# Side-chain changes in an antibody Fv directed at an ArsR/SmtB family transcription factor

An arginine at the start of a helix, met by a tryptophan and two aspartates of the starting antibody Fv, was the most distinctive residue of this arginine-rich site. The target was an ArsR/SmtB family transcription factor from Halobacteria, or possibly one domain of it. All structures and effects on binding were computed, and none was tested experimentally.

Target sequence: MAQTHPPQRPDKTRAGPEETIQATELVALLDDEHAREIITAISEEAKAAREIVTECNSSRPTVYRRLNRLQEAGLVTTAMRYDSDGHHCKTFRLRYDSASIRLGADGLCCTVEASDS

Starting Fv: VH: DVQLQESGPSLVKPSQTLSLTCSVTGDSIADKWWSWIRKFPGNRLEYMGYVYDPRNTFYNPSLKSRISITRDTSKNQYYLDLNSVTTEDTATYYCANDDLDYWGQGTLVTVSA VL: DIVLTQSPATLSVTPGNSVSLSCRASQSISDDLHWYQQKSHESPRLLIKYISERVSGIPSRFSGSGSGTDFTLSINSVETEDFGMYFCQQDYRKLQTFGGGTKLEIK

Structure prediction before any mutation:
Amino acid sequence: MAQTHPPQRPDKTRAGPEETIQATELVALLDDEHAREIITAISEEAKAAREIVTECNSSRPTVYRRLNRLQEAGLVTTAMRYDSDGHHCKTFRLRYDSASIRLGADGLCCTVEASDS
Amino acid sequence: DVQLQESGPSLVKPSQTLSLTCSVTGDSIADKWWSWIRKFPGNRLEYMGYVYDPRNTFYNPSLKSRISITRDTSKNQYYLDLNSVTTEDTATYYCANDDLDYWGQGTLVTVSA
Amino acid sequence: DIVLTQSPATLSVTPGNSVSLSCRASQSISDDLHWYQQKSHESPRLLIKYISERVSGIPSRFSGSGSGTDFTLSINSVETEDFGMYFCQQDYRKLQTFGGGTKLEIK
């Protein structure tokens, strides 16, 4: 049910950069089995797409499509990695450590918390 | 502008190994995934598997004990080996890229005594 | 294995009429559903990817719709060059699968 509310004040007790994402958008992204597989695969370290494909039970095009969705939503970012052989490849990492959804008088509010580095 | 072409025998005897080559032009096969698909009489399509490199392959579980997909980047070719064939393996065999939007012409392989 | 069931098995149509081809998945496959055309003595041709994204060069009379488990390929004003086999395919899993096909033939 769509409901008009006053703008919700930011929670000033949160640490690090404060960003908002639509709660329904985040839930839809995380409802995707392969999006969750990707998040798990890169949760502890950045990985190249070929490494992520190996850990997911999906086709390469499907993994890339989910990676693009996660990147467009701002949940994943990229960097270049050089192998010892001089080759380089794009790697993917989570931009945020956590997401919080709050239920309140103003409806659903979703915030994400960035990694410290 | 990628082009794929299957080659190999059109007739294989039961119990032998079916061996096919896919020659790729217009792109390097390195750092990409490459597939084999077959179409049985009666229009049933079956995905057989893919190769990226020797450590990164996938095989249809129904074929896993009999199938091998390999590559040779110096020749820009990849290969299908299917062991211990029976008449049930009679089909048109296609090579294709991983998006399945570029396909070879297909080669009919008949398994018959 | 994810089973894709296509119906009808054969569809007879007079050129100029419109048709719809059905594909049902045995489980949700999100939007990872694609449509191919295969004419006699030709390789499969990708028409539509991800339910509704028409591949470059495919006529606008082809369109796709659906979600989750139920998918439809629509052909508005069928032309004589459209007759042949149509397959749906999923790549939601590494074990990709195809539907059994619908033969579109002249009435």

Residues were numbered sequentially along each chain, not by an antibody convention. The prefixes H: and L: mark the heavy and light chains, and unprefixed residues belong to the target. Each mutant was made from and compared with the current lead, initially the starting Fv.

## The heavy-chain aromatics and the light-chain loops

Taken alone, W to Q at position H:33 gave a mutant predicted to bind less tightly than the current lead. The CDR-H1 tryptophan had lain against R50, V53 and R60, whereas glutamine only grazed R60. H:D99 gained contact with P61 but lost its salt bridge to R60, and the H:N56 hydrogen bond to T54 disappeared. The broad indole probably supplied a packing surface that also steadied nearby polar contacts.

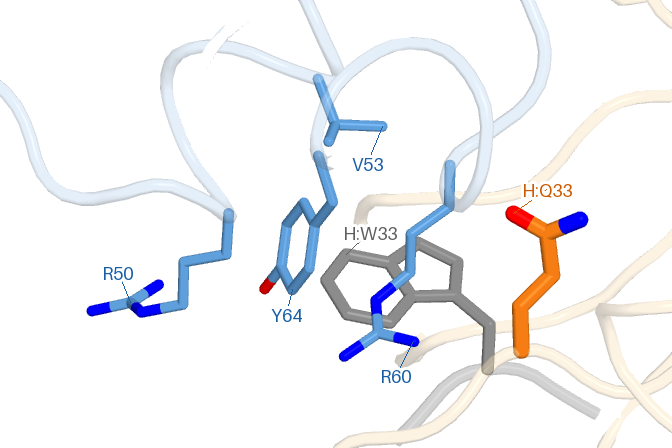
W to Q at position H:33, with the old side chain gray, the new one orange, and target residues R50, V53, R60 and Y64 blue. The close-ups each come from a single predicted structure, whose polar contacts are dashed; the discussion ignores those that don't recur across predictions.

Changing D to N at position L:91 raised the predicted affinity, and this mutant became the current lead. The CDR-L3 residue kept its backbone hydrogen bonds with S59 and T62 and its side-chain bond to T62, giving up the one to S59. L:D32 gained a hydrogen bond to T62. A neutral amide may have been cheaper to bury than a carboxylate among these uncharged partners.

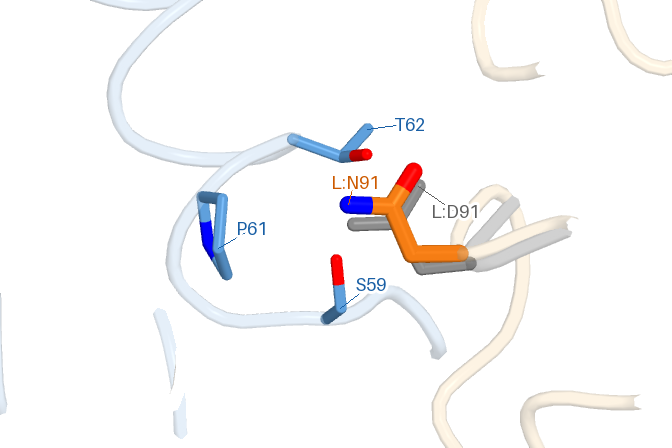
D to N at position L:91, with target residues S59, P61 and T62.

With L to F at position L:33, modeled binding went up, and the mutation was carried forward. Neither side chain at this CDR-L1 position made steady contact with the target. Elsewhere, L:K94 gained a backbone-to-backbone hydrogen bond with N57, while salt bridges from L:D31 to R66 and L:E53 to R65 were lost, as was L:N91 packing against S59. The contacts did not readily explain the gain, although the larger ring may have adjusted the loops from within.

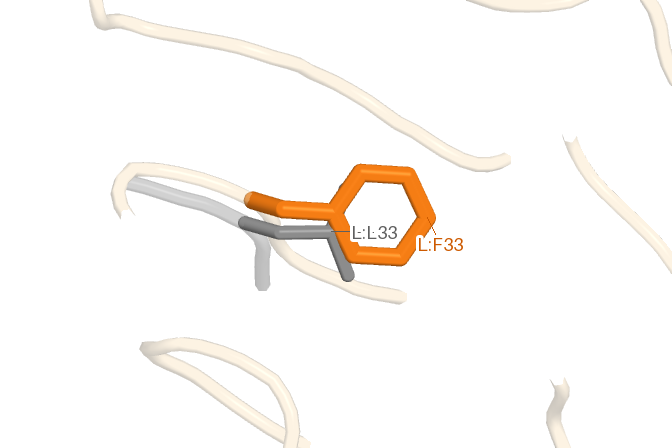
L to F at position L:33, with no target residue near enough to be drawn.

Introduced into CDR-H2, Y to D at position H:50 was a setback for predicted binding and was dropped. Tyrosine had only brushed V53, and aspartate had no steady target partner, although the L:E53 salt bridge to R65 returned. So small a lost contact suggested that the ring also supported the binding surface, or that a charge was poorly accommodated there.

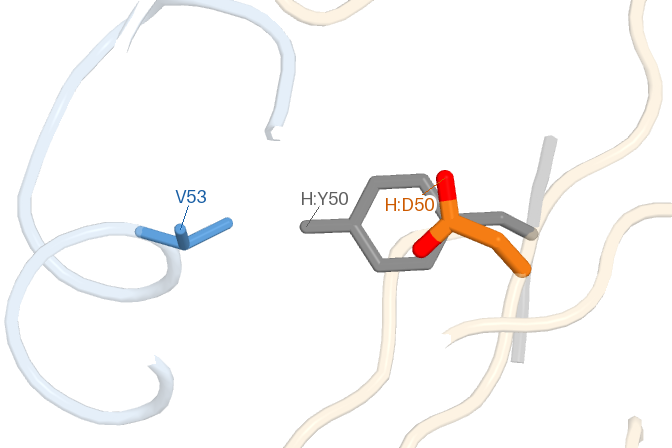
Y to D at position H:50, with target residue V53.

## Contacts around H34, R60 and R65

After D to A at position H:98 together with Y to L at position L:92, the computed affinity was far lower, and neither mutation was kept. In CDR-H3, alanine gave up the salt bridge to R60 and scarcely reached that residue. In CDR-L3, leucine still rested against H34 but exchanged hydrogen bonds with E33 and H34 for backbone bonds with S59 and T62. Polar contacts had changed at two sites, and this mutant alone could not apportion the cost.

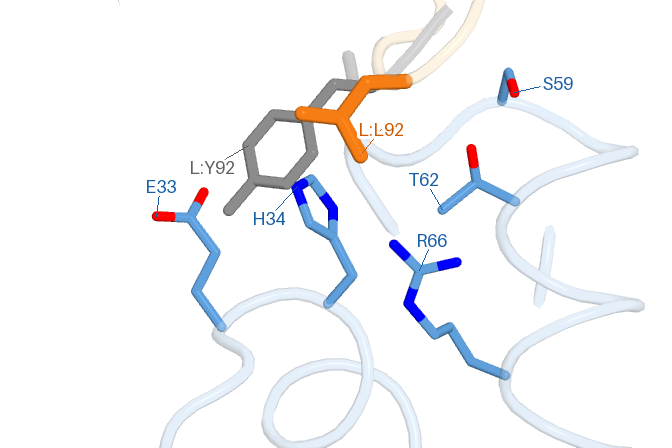
Y to L at position L:92, with target residues E33, H34, S59, T62 and R66.

The mutant combining D to R at position L:32 with Y to F at position L:92 was expected to bind far less tightly than the current lead and was discarded. It could not be placed reliably on the target, so its contacts were unknown. L:D32 had formed a hydrogen bond to T62 and a salt bridge to R66, so arginine there plausibly met repulsion. Phenylalanine also lacked the hydroxyl that had presumably bonded to E33.

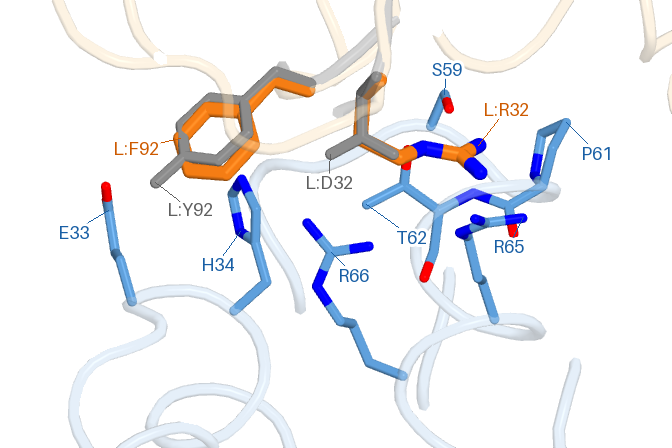
D to R at position L:32 and Y to F at position L:92, laid onto the earlier design's pose, with target residues E33, H34, S59, P61, T62, R65 and R66.

Pairing D to S at position H:99 with Y to I at position L:50 left the predicted affinity about unchanged, and the current lead stood. Serine replaced a salt bridge to R60 with a hydrogen bond, and isoleucine in CDR-L2 packed against R65 as tyrosine had. Among other shifts, R65 switched its salt bridge from L:D31 to L:D32, and two hydrogen bonds to T54 were lost. Either both replacements were adequate or their effects offset each other.

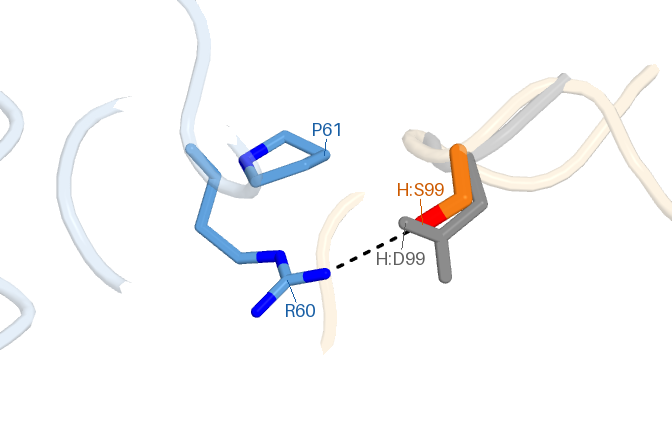
D to S at position H:99, with target residues R60 and P61.

## The R50 and H34 flanks

With W to M at position H:33, modeled binding went down, so tryptophan stayed. Methionine maintained packing with R60 but not with R50 or V53. As with glutamine, the links from H:D99 to R60 and H:N56 to T54 were lost. The two mutants suggested that hydrophobicity alone was insufficient and that the position favored a large, flat ring.

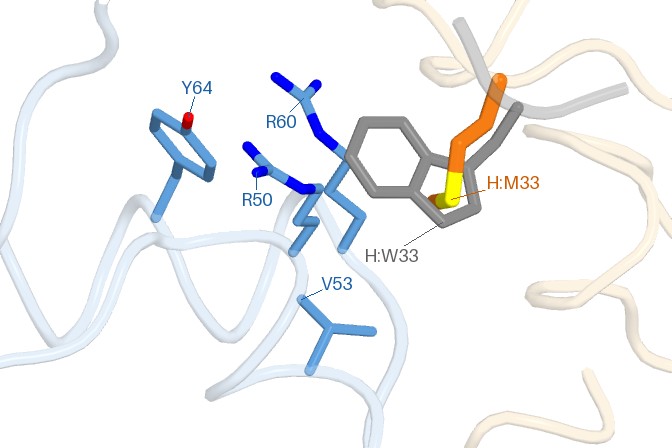
W to M at position H:33, with target residues R50, V53, R60 and Y64.

Introduced by itself, Y to L at position L:92 was a predicted setback and was not retained. Leucine again traded the hydrogen bonds with E33 and H34 for backbone bonds with S59 and T62, while L:D32 lost its hold on T62. Tyrosine apparently suited this flank by combining packing with a polar tip. The decline was smaller than when H:A98 accompanied it, implying that removing that aspartate had added to the earlier loss.

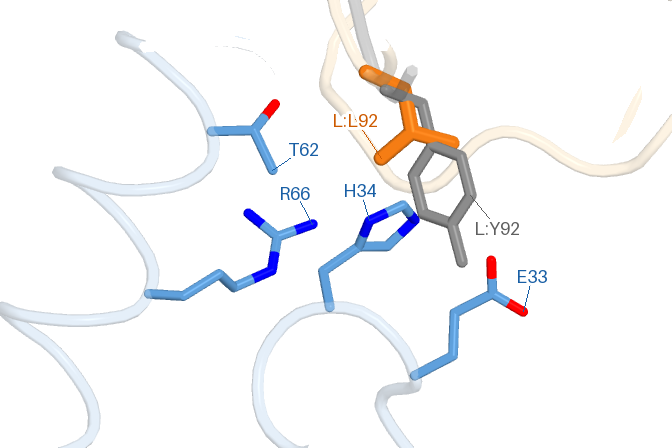
Y to L at position L:92, with target residues E33, H34, T62 and R66.

After Y to L at position H:52, the computed affinity was about the same, and the current lead was kept. The CDR-H2 tyrosine had leaned on R50, whereas leucine made no lasting contact, and hydrogen bonds to T54 and N57 were lost elsewhere. New contacts, including salt bridges from H:D31 to R50 and L:E53 to R65, may have compensated.

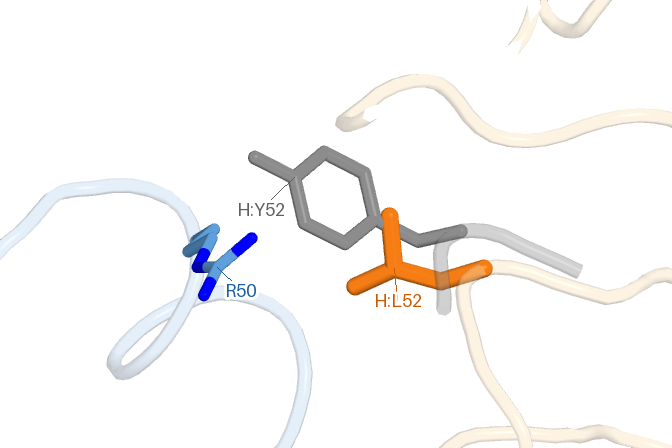
Y to L at position H:52, with target residue R50.

## The helix bearing R65, R66 and R69

Taken alone, D to Y at position L:31 was predicted to loosen binding, and it was set aside. The CDR-L1 aspartate had formed a salt bridge with R65. Tyrosine instead packed against R65 and R66 and hydrogen-bonded to R66 and R69. Beside this arginine cluster, negative charge seemed to be worth more than broader neutral contact.

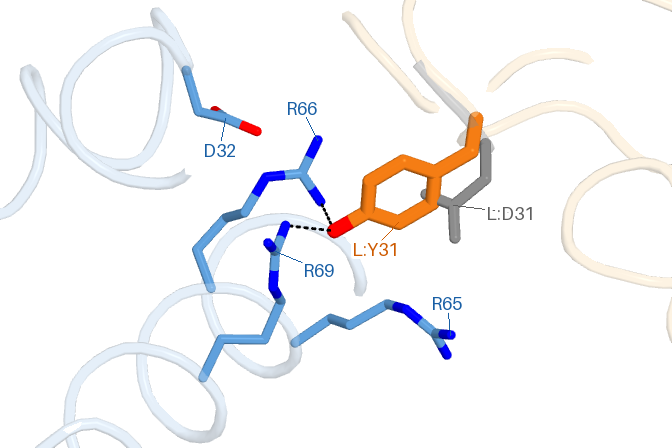
D to Y at position L:31, with target residues D32, R65, R66 and R69.

Combining Y to V at position L:50 with Q to R at position L:96 raised the predicted affinity, and both mutations entered the current lead. Valine preserved the packing against R65, and arginine in CDR-L3 preserved that against S59. L:N91 gained hydrogen bonds to T62 and R65, the R65 salt bridge moved from L:D31 to L:D32, and L:K94 lost a bond to the T54 backbone. A better-seated R65 may have underlain the gain, but neither mutation could be credited separately.

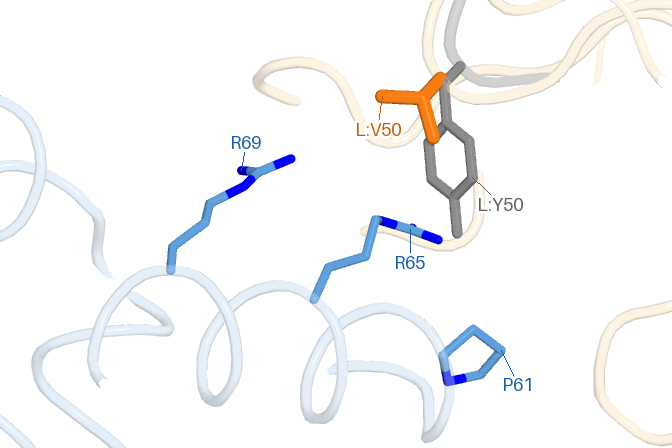
Y to V at position L:50, with target residues P61, R65 and R69.

With D to I at position L:32 and N to D at position L:91, modeled binding fell steeply, and the pair was rejected. No dependable bound arrangement emerged. L:D32 had bridged to R65 and R66 and bonded to T62, while L:N91 had bonded to S59, T62 and R65. Removing the charge at L:32 and restoring the previously less favored aspartate at L:91 could both have disrupted this network.

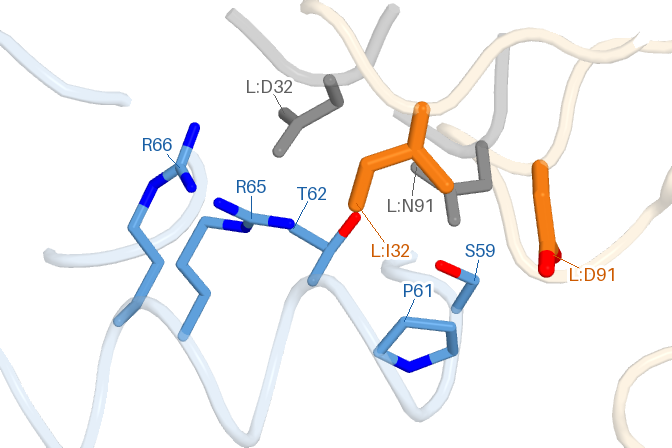
D to I at position L:32 and N to D at position L:91, with target residues S59, P61, T62, R65 and R66.

## The loop leading to R60

After K to N at position L:94, the expected affinity was much lower, so lysine was retained. It had hydrogen-bonded to the backbone of V53 and C56 and paired its own backbone with that of N57. Asparagine merely skimmed S58 and S59. It was probably too short to reach the carbonyls at the end of the helix, which would also favor a positive charge.

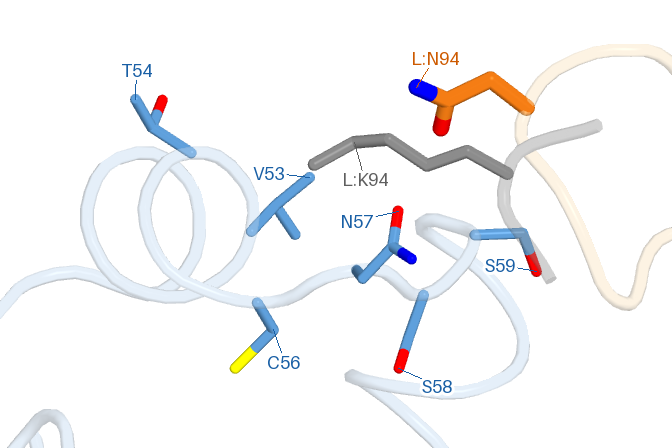
K to N at position L:94, with target residues V53, T54, C56, N57, S58 and S59.

Introduced into CDR-H3, D to E at position H:98 was a large setback for predicted binding and was not adopted. Glutamate kept the salt bridge to R60 and added packing and a hydrogen bond to its backbone, while L:K94 lost its bond with N57. The longer side chain may have shifted the target, but the contacts did not explain the size of the loss.

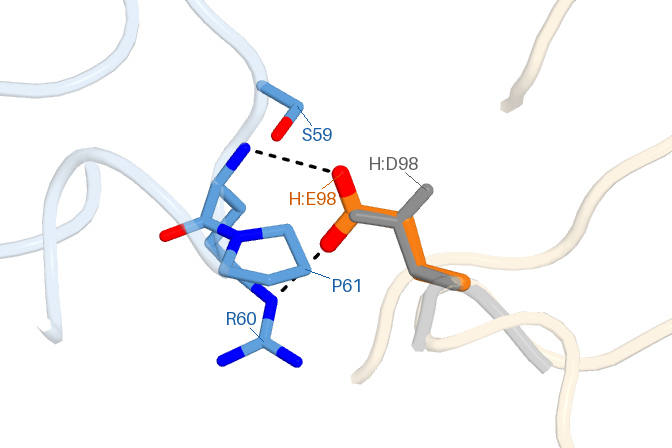
D to E at position H:98, with target residues S59, R60 and P61.

## The whole interface

The best design carried D to N at position L:91, L to F at position L:33, Y to V at position L:50 and Q to R at position L:96. It was predicted to bind far better than the starting Fv, and its interface was modeled with confidence.

Final Fv: VH: DVQLQESGPSLVKPSQTLSLTCSVTGDSIADKWWSWIRKFPGNRLEYMGYVYDPRNTFYNPSLKSRISITRDTSKNQYYLDLNSVTTEDTATYYCANDDLDYWGQGTLVTVSA VL: DIVLTQSPATLSVTPGNSVSLSCRASQSISDDFHWYQQKSHESPRLLIKVISERVSGIPSRFSGSGSGTDFTLSINSVETEDFGMYFCQQNYRKLRTFGGGTKLEIK

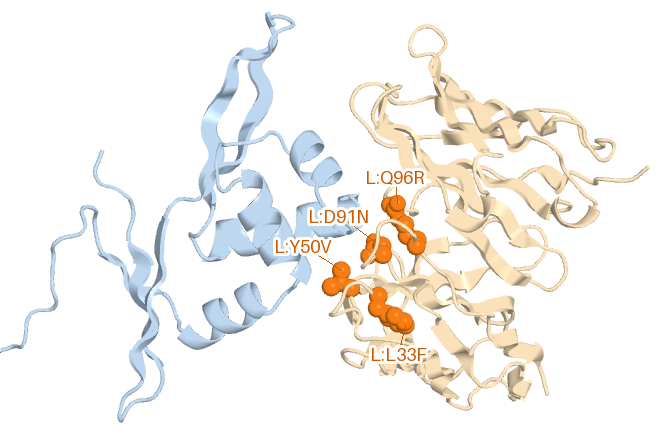
The final complex, with the target pale blue, the binder pale orange, and side chains that differ from the start as orange spheres.

On the heavy chain, the predictions favored a broad tryptophan at H:33 against R50 and R60, and specifically aspartate at H:98 opposite R60. Tyrosine was preferred to aspartate at H:50. Leucine at H:52 was tolerated, as was serine at H:99 when paired with isoleucine at L:50.

On the light chain, they favored aspartate facing the arginine cluster at L:31 and probably at L:32, which was changed only in double mutants. They also favored a neutral amide at L:91 beside S59 and T62, tyrosine at L:92 for E33 and H34, and a long, positive lysine at L:94 for the backbone of V53 and C56. Phenylalanine at L:33 helped without steady target contact, and valine at L:50 with arginine at L:96 helped as a pair. The changes to avoid, by these predictions, were shrinking H:33 or L:94, lengthening or removing the acid at H:98, replacing the L:92 ring with leucine, and stripping negative charge from CDR-L1, even in exchange for additional contacts.